# Tuning a nanobody against a Holliday junction resolvase

Our target is a Holliday junction resolvase from Nitrososphaerota, possibly a single domain of it. Enzymes of this kind cut four-way DNA junctions. The site we are looking at spans a helix, nearby strands and the loops beside them, and our binder is a nanobody of 118 residues.

Here is the target: MSYKRGRRLEYEVRDLFASRGWLVVRAAGSKPVDLVCIKGGQAVLVECKYNDRPSHEELEKLSEVSRVSGAKVLLAVRPKYGRLRILDPWTREEYALL

And here is the starting nanobody: QVQLQESGGGLVQAGGSLRLSCAASGTIFIIINMGWYRQAPGKEREFVATILNSGFAKYADSVKGRFTISRDNAKNTVYLQMNSLKPEDTAVYYCAVDLEGPSLDLYWGQGTQVTVSS

The predicted pose of the binder on its target:
């Protein structure tokens, strides 16, 4: 059940970034994250969560991805009954794509 | 159920230093990250710094190089060493923790006033 919703969320987020001019690659096996988004020499790495939140371990893993890549790491969350939010995984600061 | 006790605020001259502390107590939850946010009069609350159990730390651009966040995991206590303080650092500083569980909301302290005079 959540696998279908999670896959659908990834496509939704891919389409959102693509609509704003990003090239989007879905990573095989969701490693290191679900989506790699590239525009103008910049990379943004996006982890998607449907009706869930990252565990303590997942947030620590994302911190290593951030350190190694030097790229911005974002969390895309969609609750069961609510809107898609794009967040900084650690500060919870919300981003709007322009 | 988490209780946050902040301390270390006060009045300081520009160029001075303060050290804030915040102890988390009253629960047996996994604390994911601990951090500091601040709110100046008439402004939105803004991120200052956060730190994971591993020591991975993130800072707002406005405080990088001047502020240092640290954490004592055995005491569930987070610290903010604030050096080279400027009048624009004047704000109420809030301790915040992220707890493992279903909610993405942060848990907030009562805040401590920091006032930097020129």

At the outset, the nanobody's CDR1 lies against the target's His56 and Leu59 and reaches the backbone of Trp90. CDR2 meets Glu60, Ser63, Arg67, Asp88 and Trp90, the framework touches Thr91, and CDR3 engages Arg53, Val77 and Arg92.

Every structure and outcome here is computed, and none has been tested at the bench. Each variant is built on the current lead, the best design so far, and compared with it. Substitutions are always in the nanobody, and numbering is sequential along each chain, with no antibody scheme.

## 1. Phe56Tyr + Ser103Asn

The predicted outcome of Phe56Tyr + Ser103Asn is a loss of binding strength. In the starting design, Phe56 of CDR2 rests against the target's Ser63, Arg67 and Trp90, while Ser103 of CDR3 makes a backbone hydrogen bond to its Arg53. The variant cannot be placed reliably, so we can't tell whether the added hydroxyl or the larger amide is responsible.

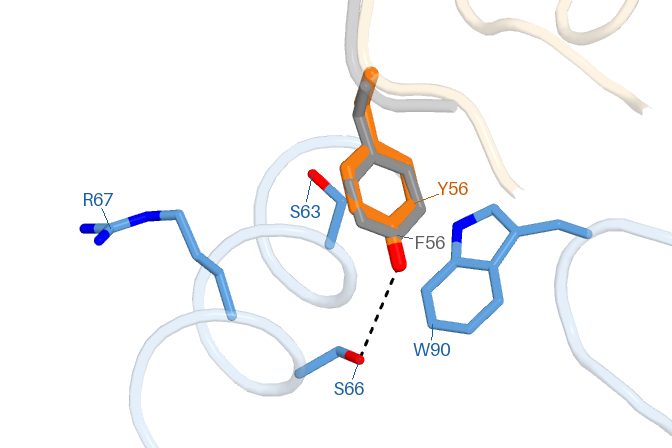
Phe56Tyr beside the target's Ser63, Ser66, Arg67 and Trp90, with the old side chain in gray, the new one in orange and target residues in blue. Only one of the repeated predictions is pictured each time, with dashes for its possible hydrogen bonds; only those that persist from model to model count as bonds in the text.

## 2. Ser54Arg + Leu106Ile

We would expect Ser54Arg + Leu106Ile to bind far more weakly than the current lead. Ser54 of CDR2 hydrogen-bonds to the target's Glu60 through both backbone and side chain, and Leu106 of CDR3 leans on its Arg92. Arginine could pair with a glutamate, but may be too long for a spot that suits serine. With no dependable pose, that remains a guess.

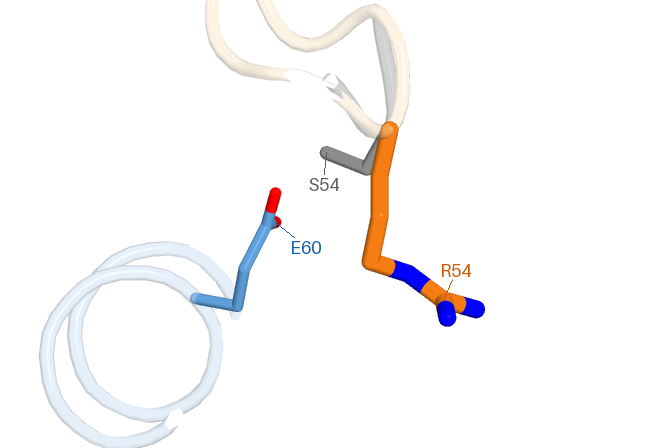
Ser54Arg near the target's Glu60, with the variant laid onto the earlier design's pose.

## 3. Asp98Ala + Pro102Phe

With Asp98Ala + Pro102Phe in place, predicted binding is much worse, and no clear pose emerges. Asp98 in CDR3 forms salt bridges with the target's Arg53 and Arg92, whereas Pro102 only grazes that Arg53. Removing the negative charge between these arginines is the likelier cause, though replacing proline could also reshape the loop.

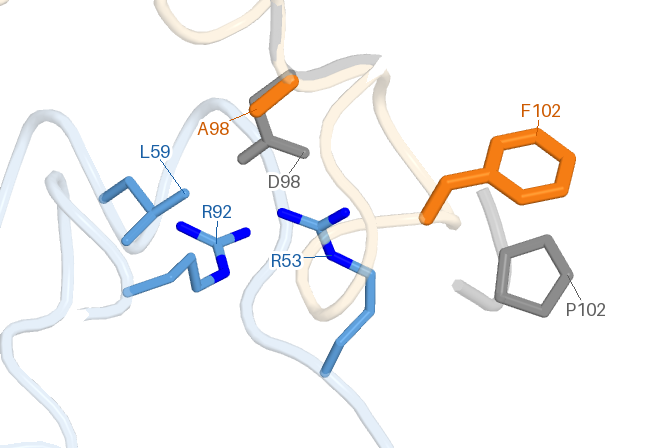
Asp98Ala + Pro102Phe laid onto the earlier design's pose, near the target's Arg53, Leu59 and Arg92.

## 4. Asn53Ala + Leu104Trp

Given Asn53Ala + Leu104Trp, we expect improved binding. Leu104 in CDR3 touches the target's Arg53, Val77 and Arg92. Tryptophan keeps those contacts and the backbone hydrogen bond to Arg92, and adds Pro54 and Leu75, so its broad ring probably covers this greasy patch more fully.

In CDR2, Ala53 gains a backbone hydrogen bond to the target's Glu60, which the asparagine only brushed. The nanobody's Glu100 also settles against the target's Ser55. Either substitution could be helping, and both go forward in the new lead.

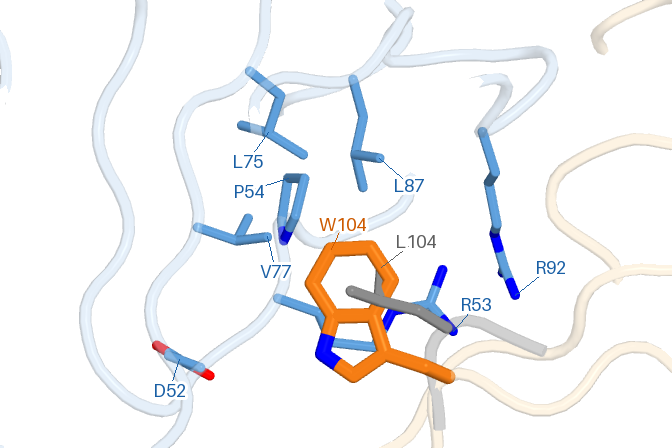
Leu104Trp among the target's Arg53, Pro54, Leu75, Val77, Leu87 and Arg92.

## 5. Ile28Thr + Pro102Lys

The computed outcome of Ile28Thr + Pro102Lys is an improvement. Position 28 in CDR1 has no lasting contact with the target before or after, and position 102 in CDR3 still only skims the target's Arg53. The contacts don't explain this gain, but both substitutions join the current lead.

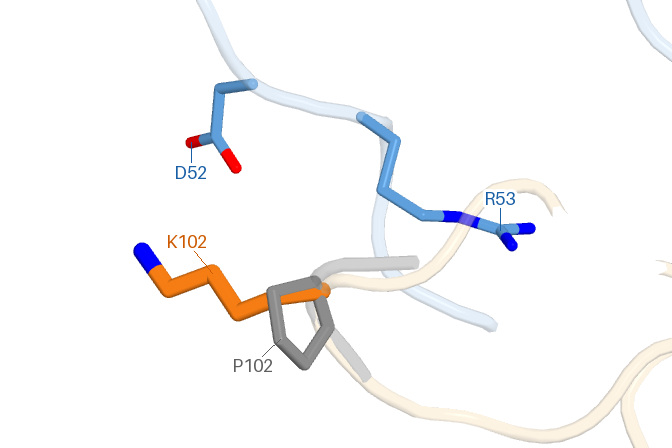
Pro102Lys near the target's Asp52 and Arg53.

## 6. Trp104Tyr + Leu106Asp

We would expect Trp104Tyr + Leu106Asp to bind far more weakly. The variant has no trustworthy pose. Trp104 lies across the target's Arg53, Leu75, Val77 and Arg92, and tyrosine may bring an unwelcome hydroxyl to that patch. Leu106 is only lightly in touch with the target's Arg92, and a potential salt bridge from aspartate does not rescue the pair.

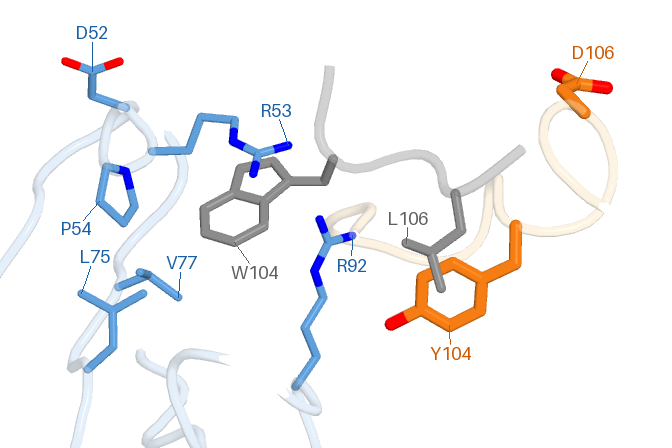
Trp104Tyr + Leu106Asp laid onto the earlier design's pose, near the target's Arg53, Leu75, Val77 and Arg92.

## 7. Leu52Ala + Phe56Leu

With Leu52Ala + Phe56Leu, the nanobody is predicted to bind much worse. In the current lead, its Leu52 sits against the target's Glu60 and Trp90, and its Phe56 against Ser63, Ser66 and Trp90. Shrinking both probably strips away much of CDR2's hold on that tryptophan, although the pose is too uncertain to show it.

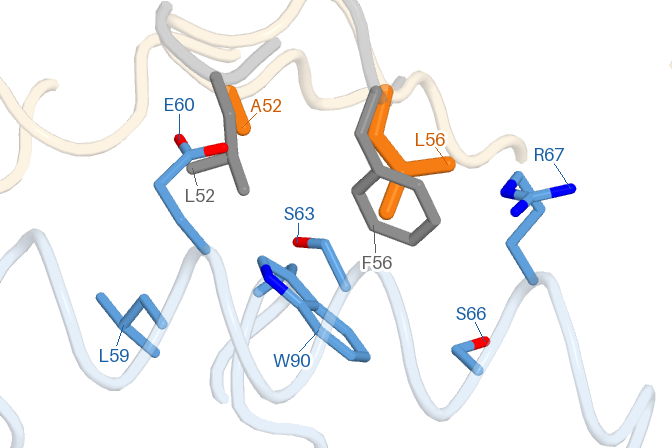
Leu52Ala + Phe56Leu near the target's Leu59, Glu60, Ser63, Ser66 and Trp90.

## 8. Ala53Arg + Glu100His

Given Ala53Arg + Glu100His, expected binding is about the same. The new CDR2 arginine keeps the backbone hydrogen bond to the target's Glu60 and reaches its His56. In CDR3, His100 retains the contact with the target's Ser55 and the bond to the backbone of His56, but gives up glutamate's other contacts with that histidine. Gains and losses may cancel, and the current lead stays.

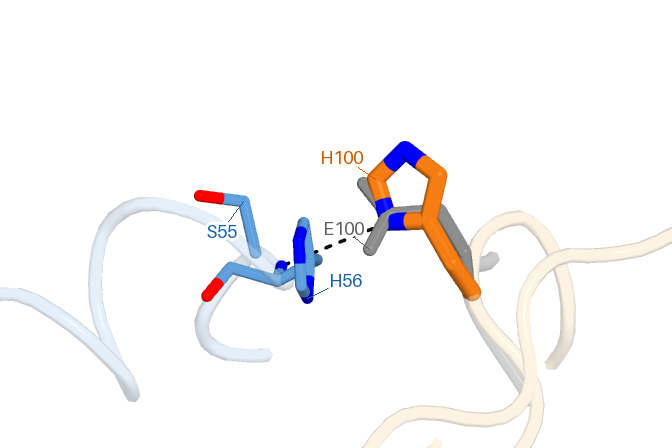
Glu100His beside the target's Ser55 and His56.

## 9. Phe56Leu + Asp98Glu

The predicted outcome of Phe56Leu + Asp98Glu is a large loss. Glu98 preserves the salt bridges to the target's Arg53 and Arg92. Leu56, however, loses the target's Ser66 and Trp90 and scarcely reaches Ser63, while CDR1 gives up contacts with the target's His56 and Leu59. The missing ring is the natural suspect, though the longer acid might also shift the nanobody.

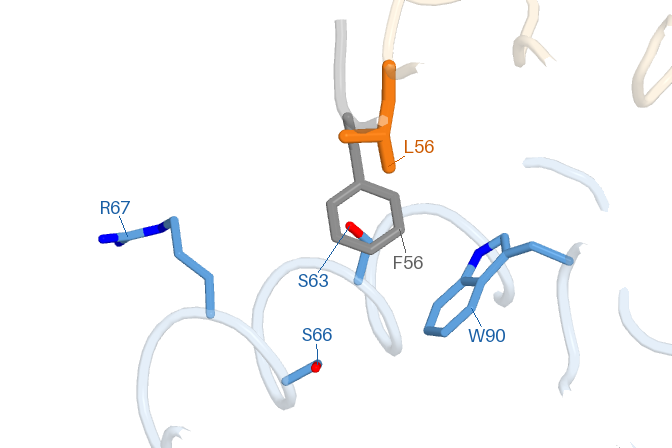
Phe56Leu near the target's Ser63, Ser66, Arg67 and Trp90.

## 10. Phe56Ile + Asp98Asn

We would expect Phe56Ile + Asp98Asn to bind far more weakly. Isoleucine offers no flat ring to the target's Trp90, and asparagine has aspartate's shape without the charge that pairs with the target's Arg53 and Arg92. Either could be costly, and we have no reliable geometry to tell them apart.

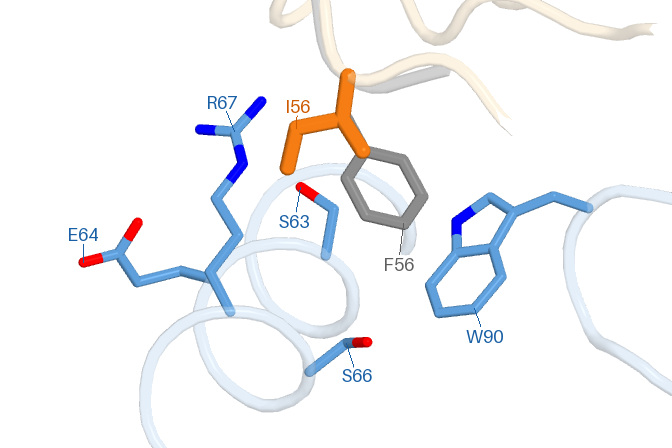
Phe56Ile laid onto the earlier design's pose, near the target's Ser63, Ser66, Arg67 and Trp90.

## 11. Phe56Asp + Glu100Tyr

With Phe56Asp + Glu100Tyr, modelled binding is much worse, and the placement is uncertain. Aspartate puts a small, charged group where a ring met the target's Trp90, close to an acidic stretch of helix. Tyrosine replaces a glutamate that hydrogen-bonds to the target's His56. The variant may therefore disturb both CDR2 and CDR3.

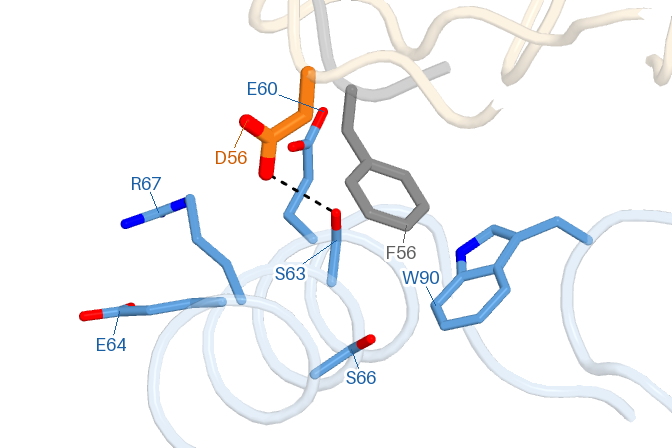
Phe56Asp near the target's Glu60, Ser63, Glu64, Arg67 and Trp90.

## 12. Phe56Tyr + Leu106Arg

Given Phe56Tyr + Leu106Arg, we expect diminished binding. Tyr56 holds on to the target's Ser63 and Trp90 but loses Ser66. Arg106 gains a hydrogen bond to the backbone of the target's Thr91, yet brings its positive charge close to the target's Arg92. The nanobody's Asp98 also loses its salt bridge to the target's Arg53, so an upset charge arrangement may contribute.

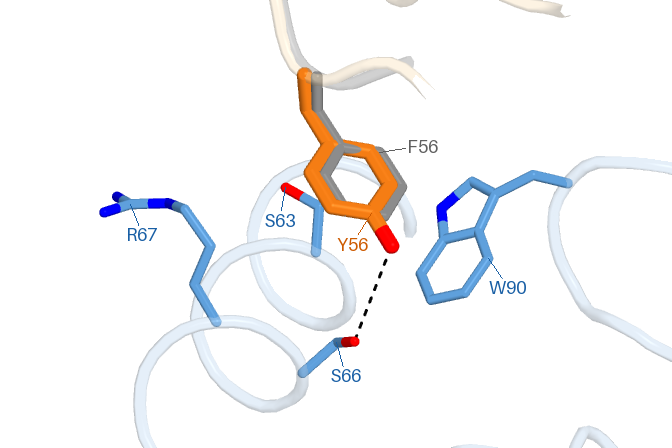
Phe56Tyr beside the target's Ser63, Ser66, Arg67 and Trp90.

## 13. Leu52Phe + Phe56Leu

The computed outcome of Leu52Phe + Phe56Leu is a large loss. Here the two CDR2 side chains trade places. Phe52 keeps the target's Trp90 and exchanges Glu60 for His56 and Leu59, while Leu56 is left just brushing Ser63. CDR1 loses contacts with that same His56 and Leu59, along with its hydrogen bond to Trp90. The relocated ring may be crowding CDR1, though similar losses appeared in variant 9 without it.

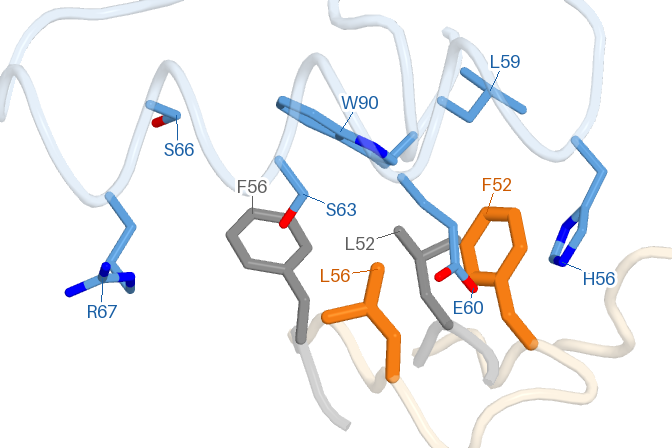
Leu52Phe + Phe56Leu near the target's His56, Leu59, Glu60, Ser63 and Trp90.

## 14. Thr50Trp + Asp105Glu

We would expect Thr50Trp + Asp105Glu to bind far more weakly. Position 105 in CDR3 hardly meets the target's Arg92 either way. In CDR2, Trp50 keeps threonine's contact with the target's Trp90 and adds a hydrogen bond to its backbone. But the nanobody's Asn33 loses its own bond there, and Ile30 and Ile32 lose contacts with the target's helix. The bulky ring probably displaces its neighbors.

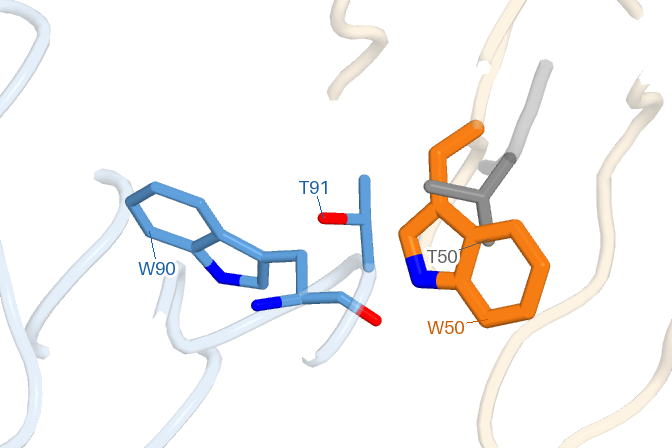
Thr50Trp beside the target's Trp90 and Thr91.

## 15. Ser54Tyr + Glu100Arg

With Ser54Tyr + Glu100Arg, predicted binding is much worse, and no convincing pose is found. Both substitutions replace hydrogen-bonding partners: Ser54 for the target's Glu60, and Glu100 for its His56. The larger side chains may be unable to reproduce those close polar contacts.

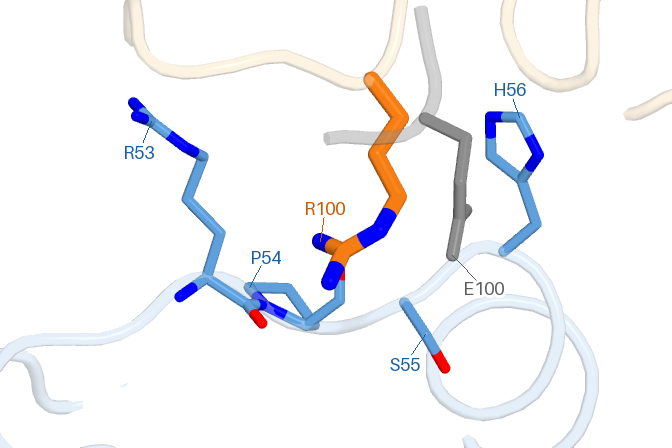
Glu100Arg near the target's Arg53, Pro54, Ser55 and His56.

## 16. Ile30Arg + Gly101Thr

Given Ile30Arg + Gly101Thr, we expect improved binding. In CDR1, Arg30 lies against the target's His56 as isoleucine did, and adds a salt bridge to Glu57. That charge pairing is the most visible explanation, since position 101 in CDR3 still only grazes the target's Arg53, though threonine could be shaping the loop.

Elsewhere, the nanobody's Lys58, Leu99 and Trp104 gain contacts with the target's Thr91, Arg53 and Leu87, respectively, while Glu100 gives up a hydrogen bond to its His56. Both substitutions go forward in the new lead.

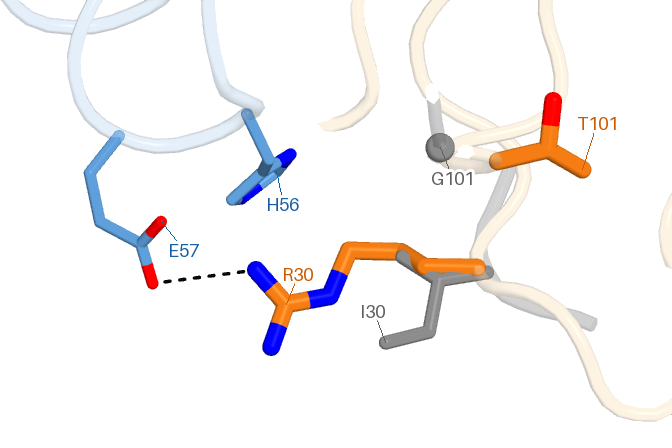
Ile30Arg + Gly101Thr near the target's His56 and Glu57.

## 17. Asn33Leu + Trp104Phe

The predicted outcome of Asn33Leu + Trp104Phe is essentially no change. Phe104 touches the same target residues as tryptophan, suggesting that a smaller nonpolar ring can serve. In CDR1, Leu33 trades asparagine's hydrogen bond to the backbone of the target's Trp90 for nonpolar contact. The nanobody's Thr50 makes the opposite trade, perhaps compensating. We keep the current lead.

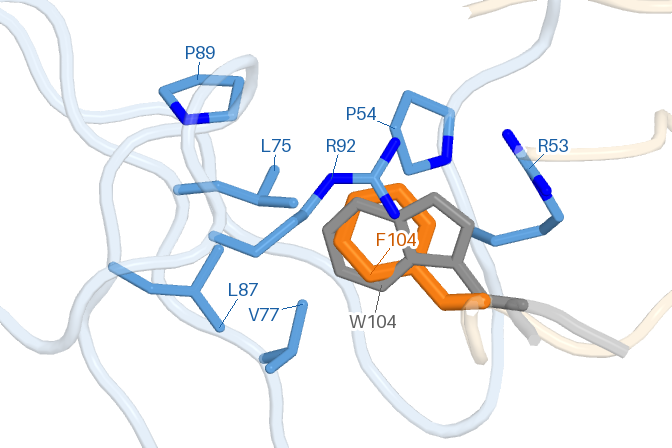
Trp104Phe among the target's Arg53, Pro54, Leu75, Leu87 and Arg92.

## 18. Ala53Pro + Phe56Leu

We would expect Ala53Pro + Phe56Leu to bind more weakly. Leu56 keeps the target's Ser63 but again loses Ser66 and Trp90. Pro53 drops alanine's faint contacts with the target's His56 and Glu60, and the neighboring Ser54 loses its backbone hydrogen bond to that glutamate. Proline's rigidity may distort CDR2, adding to the likely cost of the missing aromatic ring.

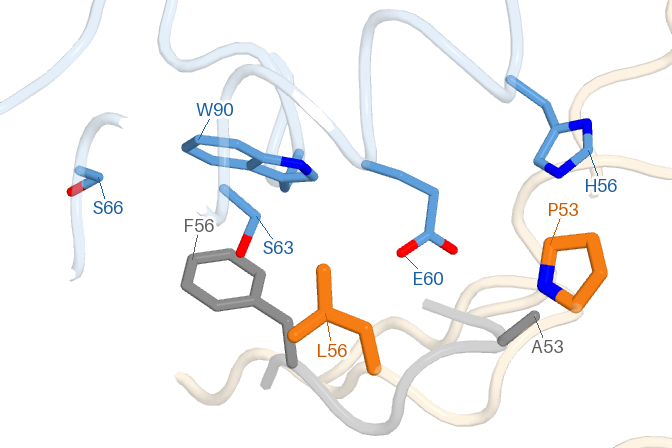
Ala53Pro + Phe56Leu near the target's His56, Glu60, Ser63, Ser66 and Trp90.

## 19. Leu99Val + Glu100Arg

With Leu99Val + Glu100Arg, computed binding is much worse. Val99 keeps the backbone hydrogen bond to the target's Arg53. Glu100 sits near the target's like-charged Glu57, so reversing its charge might seem attractive. Yet Arg100 abandons the target's His56 and merely skims its Arg53. Losing the histidine contact probably outweighs any relief from repulsion, though valine may share the blame.

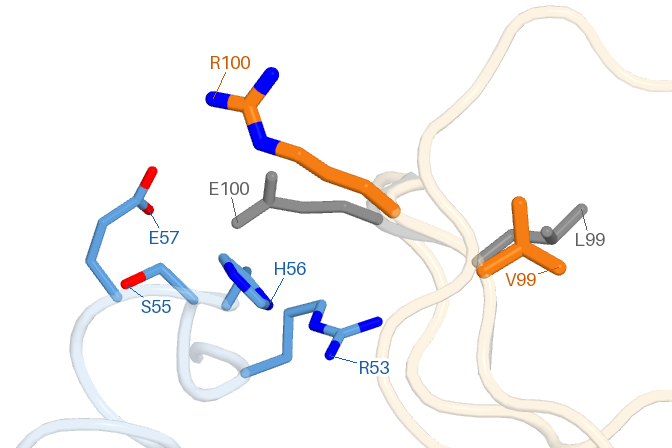
Leu99Val + Glu100Arg near the target's Arg53, Ser55, His56 and Glu57.

## The final design

The best design is variant 16, which carries Ile28Thr + Ile30Arg + Asn53Ala + Gly101Thr + Pro102Lys + Leu104Trp. It is predicted to bind far better than the starting nanobody, and its modelled interface is well defined.

Here is its sequence: QVQLQESGGGLVQAGGSLRLSCAASGTTFRIINMGWYRQAPGKEREFVATILASGFAKYADSVKGRFTISRDNAKNTVYLQMNSLKPEDTAVYYCAVDLETKSWDLYWGQGTQVTVSS

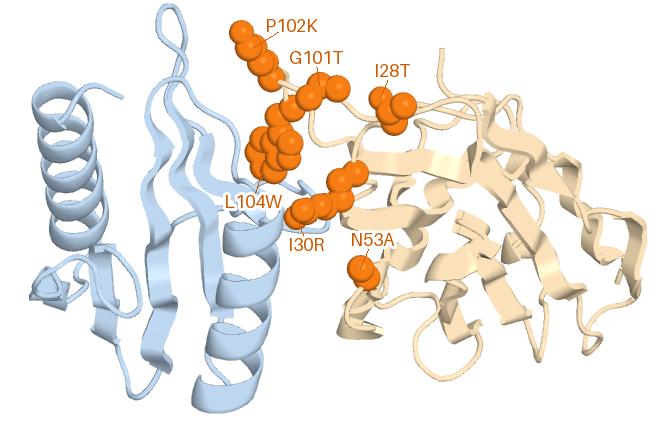
The whole final complex, with the target in pale blue, the nanobody in pale orange and the side chains that differ from the start as orange spheres.

## What this target wants

Because substitutions came in pairs, our lessons about single positions are inferences. Around the target's Trp90, the predictions favor the nanobody's Phe56, with the more compact Leu52 and Thr50 beside it. Every variant that replaces Phe56 fares worse, as do those that add bulk at 50 or 52. Nearby, Lys58 pairs with the target's Asp88, and the framework's Tyr37 and Phe47 hold its Thr91, although none of these was varied.

In CDR3, the predictions favor an acid at 98, preferably aspartate, between the target's Arg53 and Arg92. They also favor a hydrophobic ring at 104, tryptophan or perhaps phenylalanine, over the target's Pro54, Leu75 and Leu87. Along the target's helix, they favor the nanobody's Arg30 facing Glu57, a small Ser54 bonding to Glu60, and glutamate or possibly histidine at 100 reaching the backbone of His56.

They argue against large side chains at nanobody position 54, proline at 53, arginine or tyrosine at 100, and a charge at 106. Above all, they favor new contacts that leave the existing ones in place.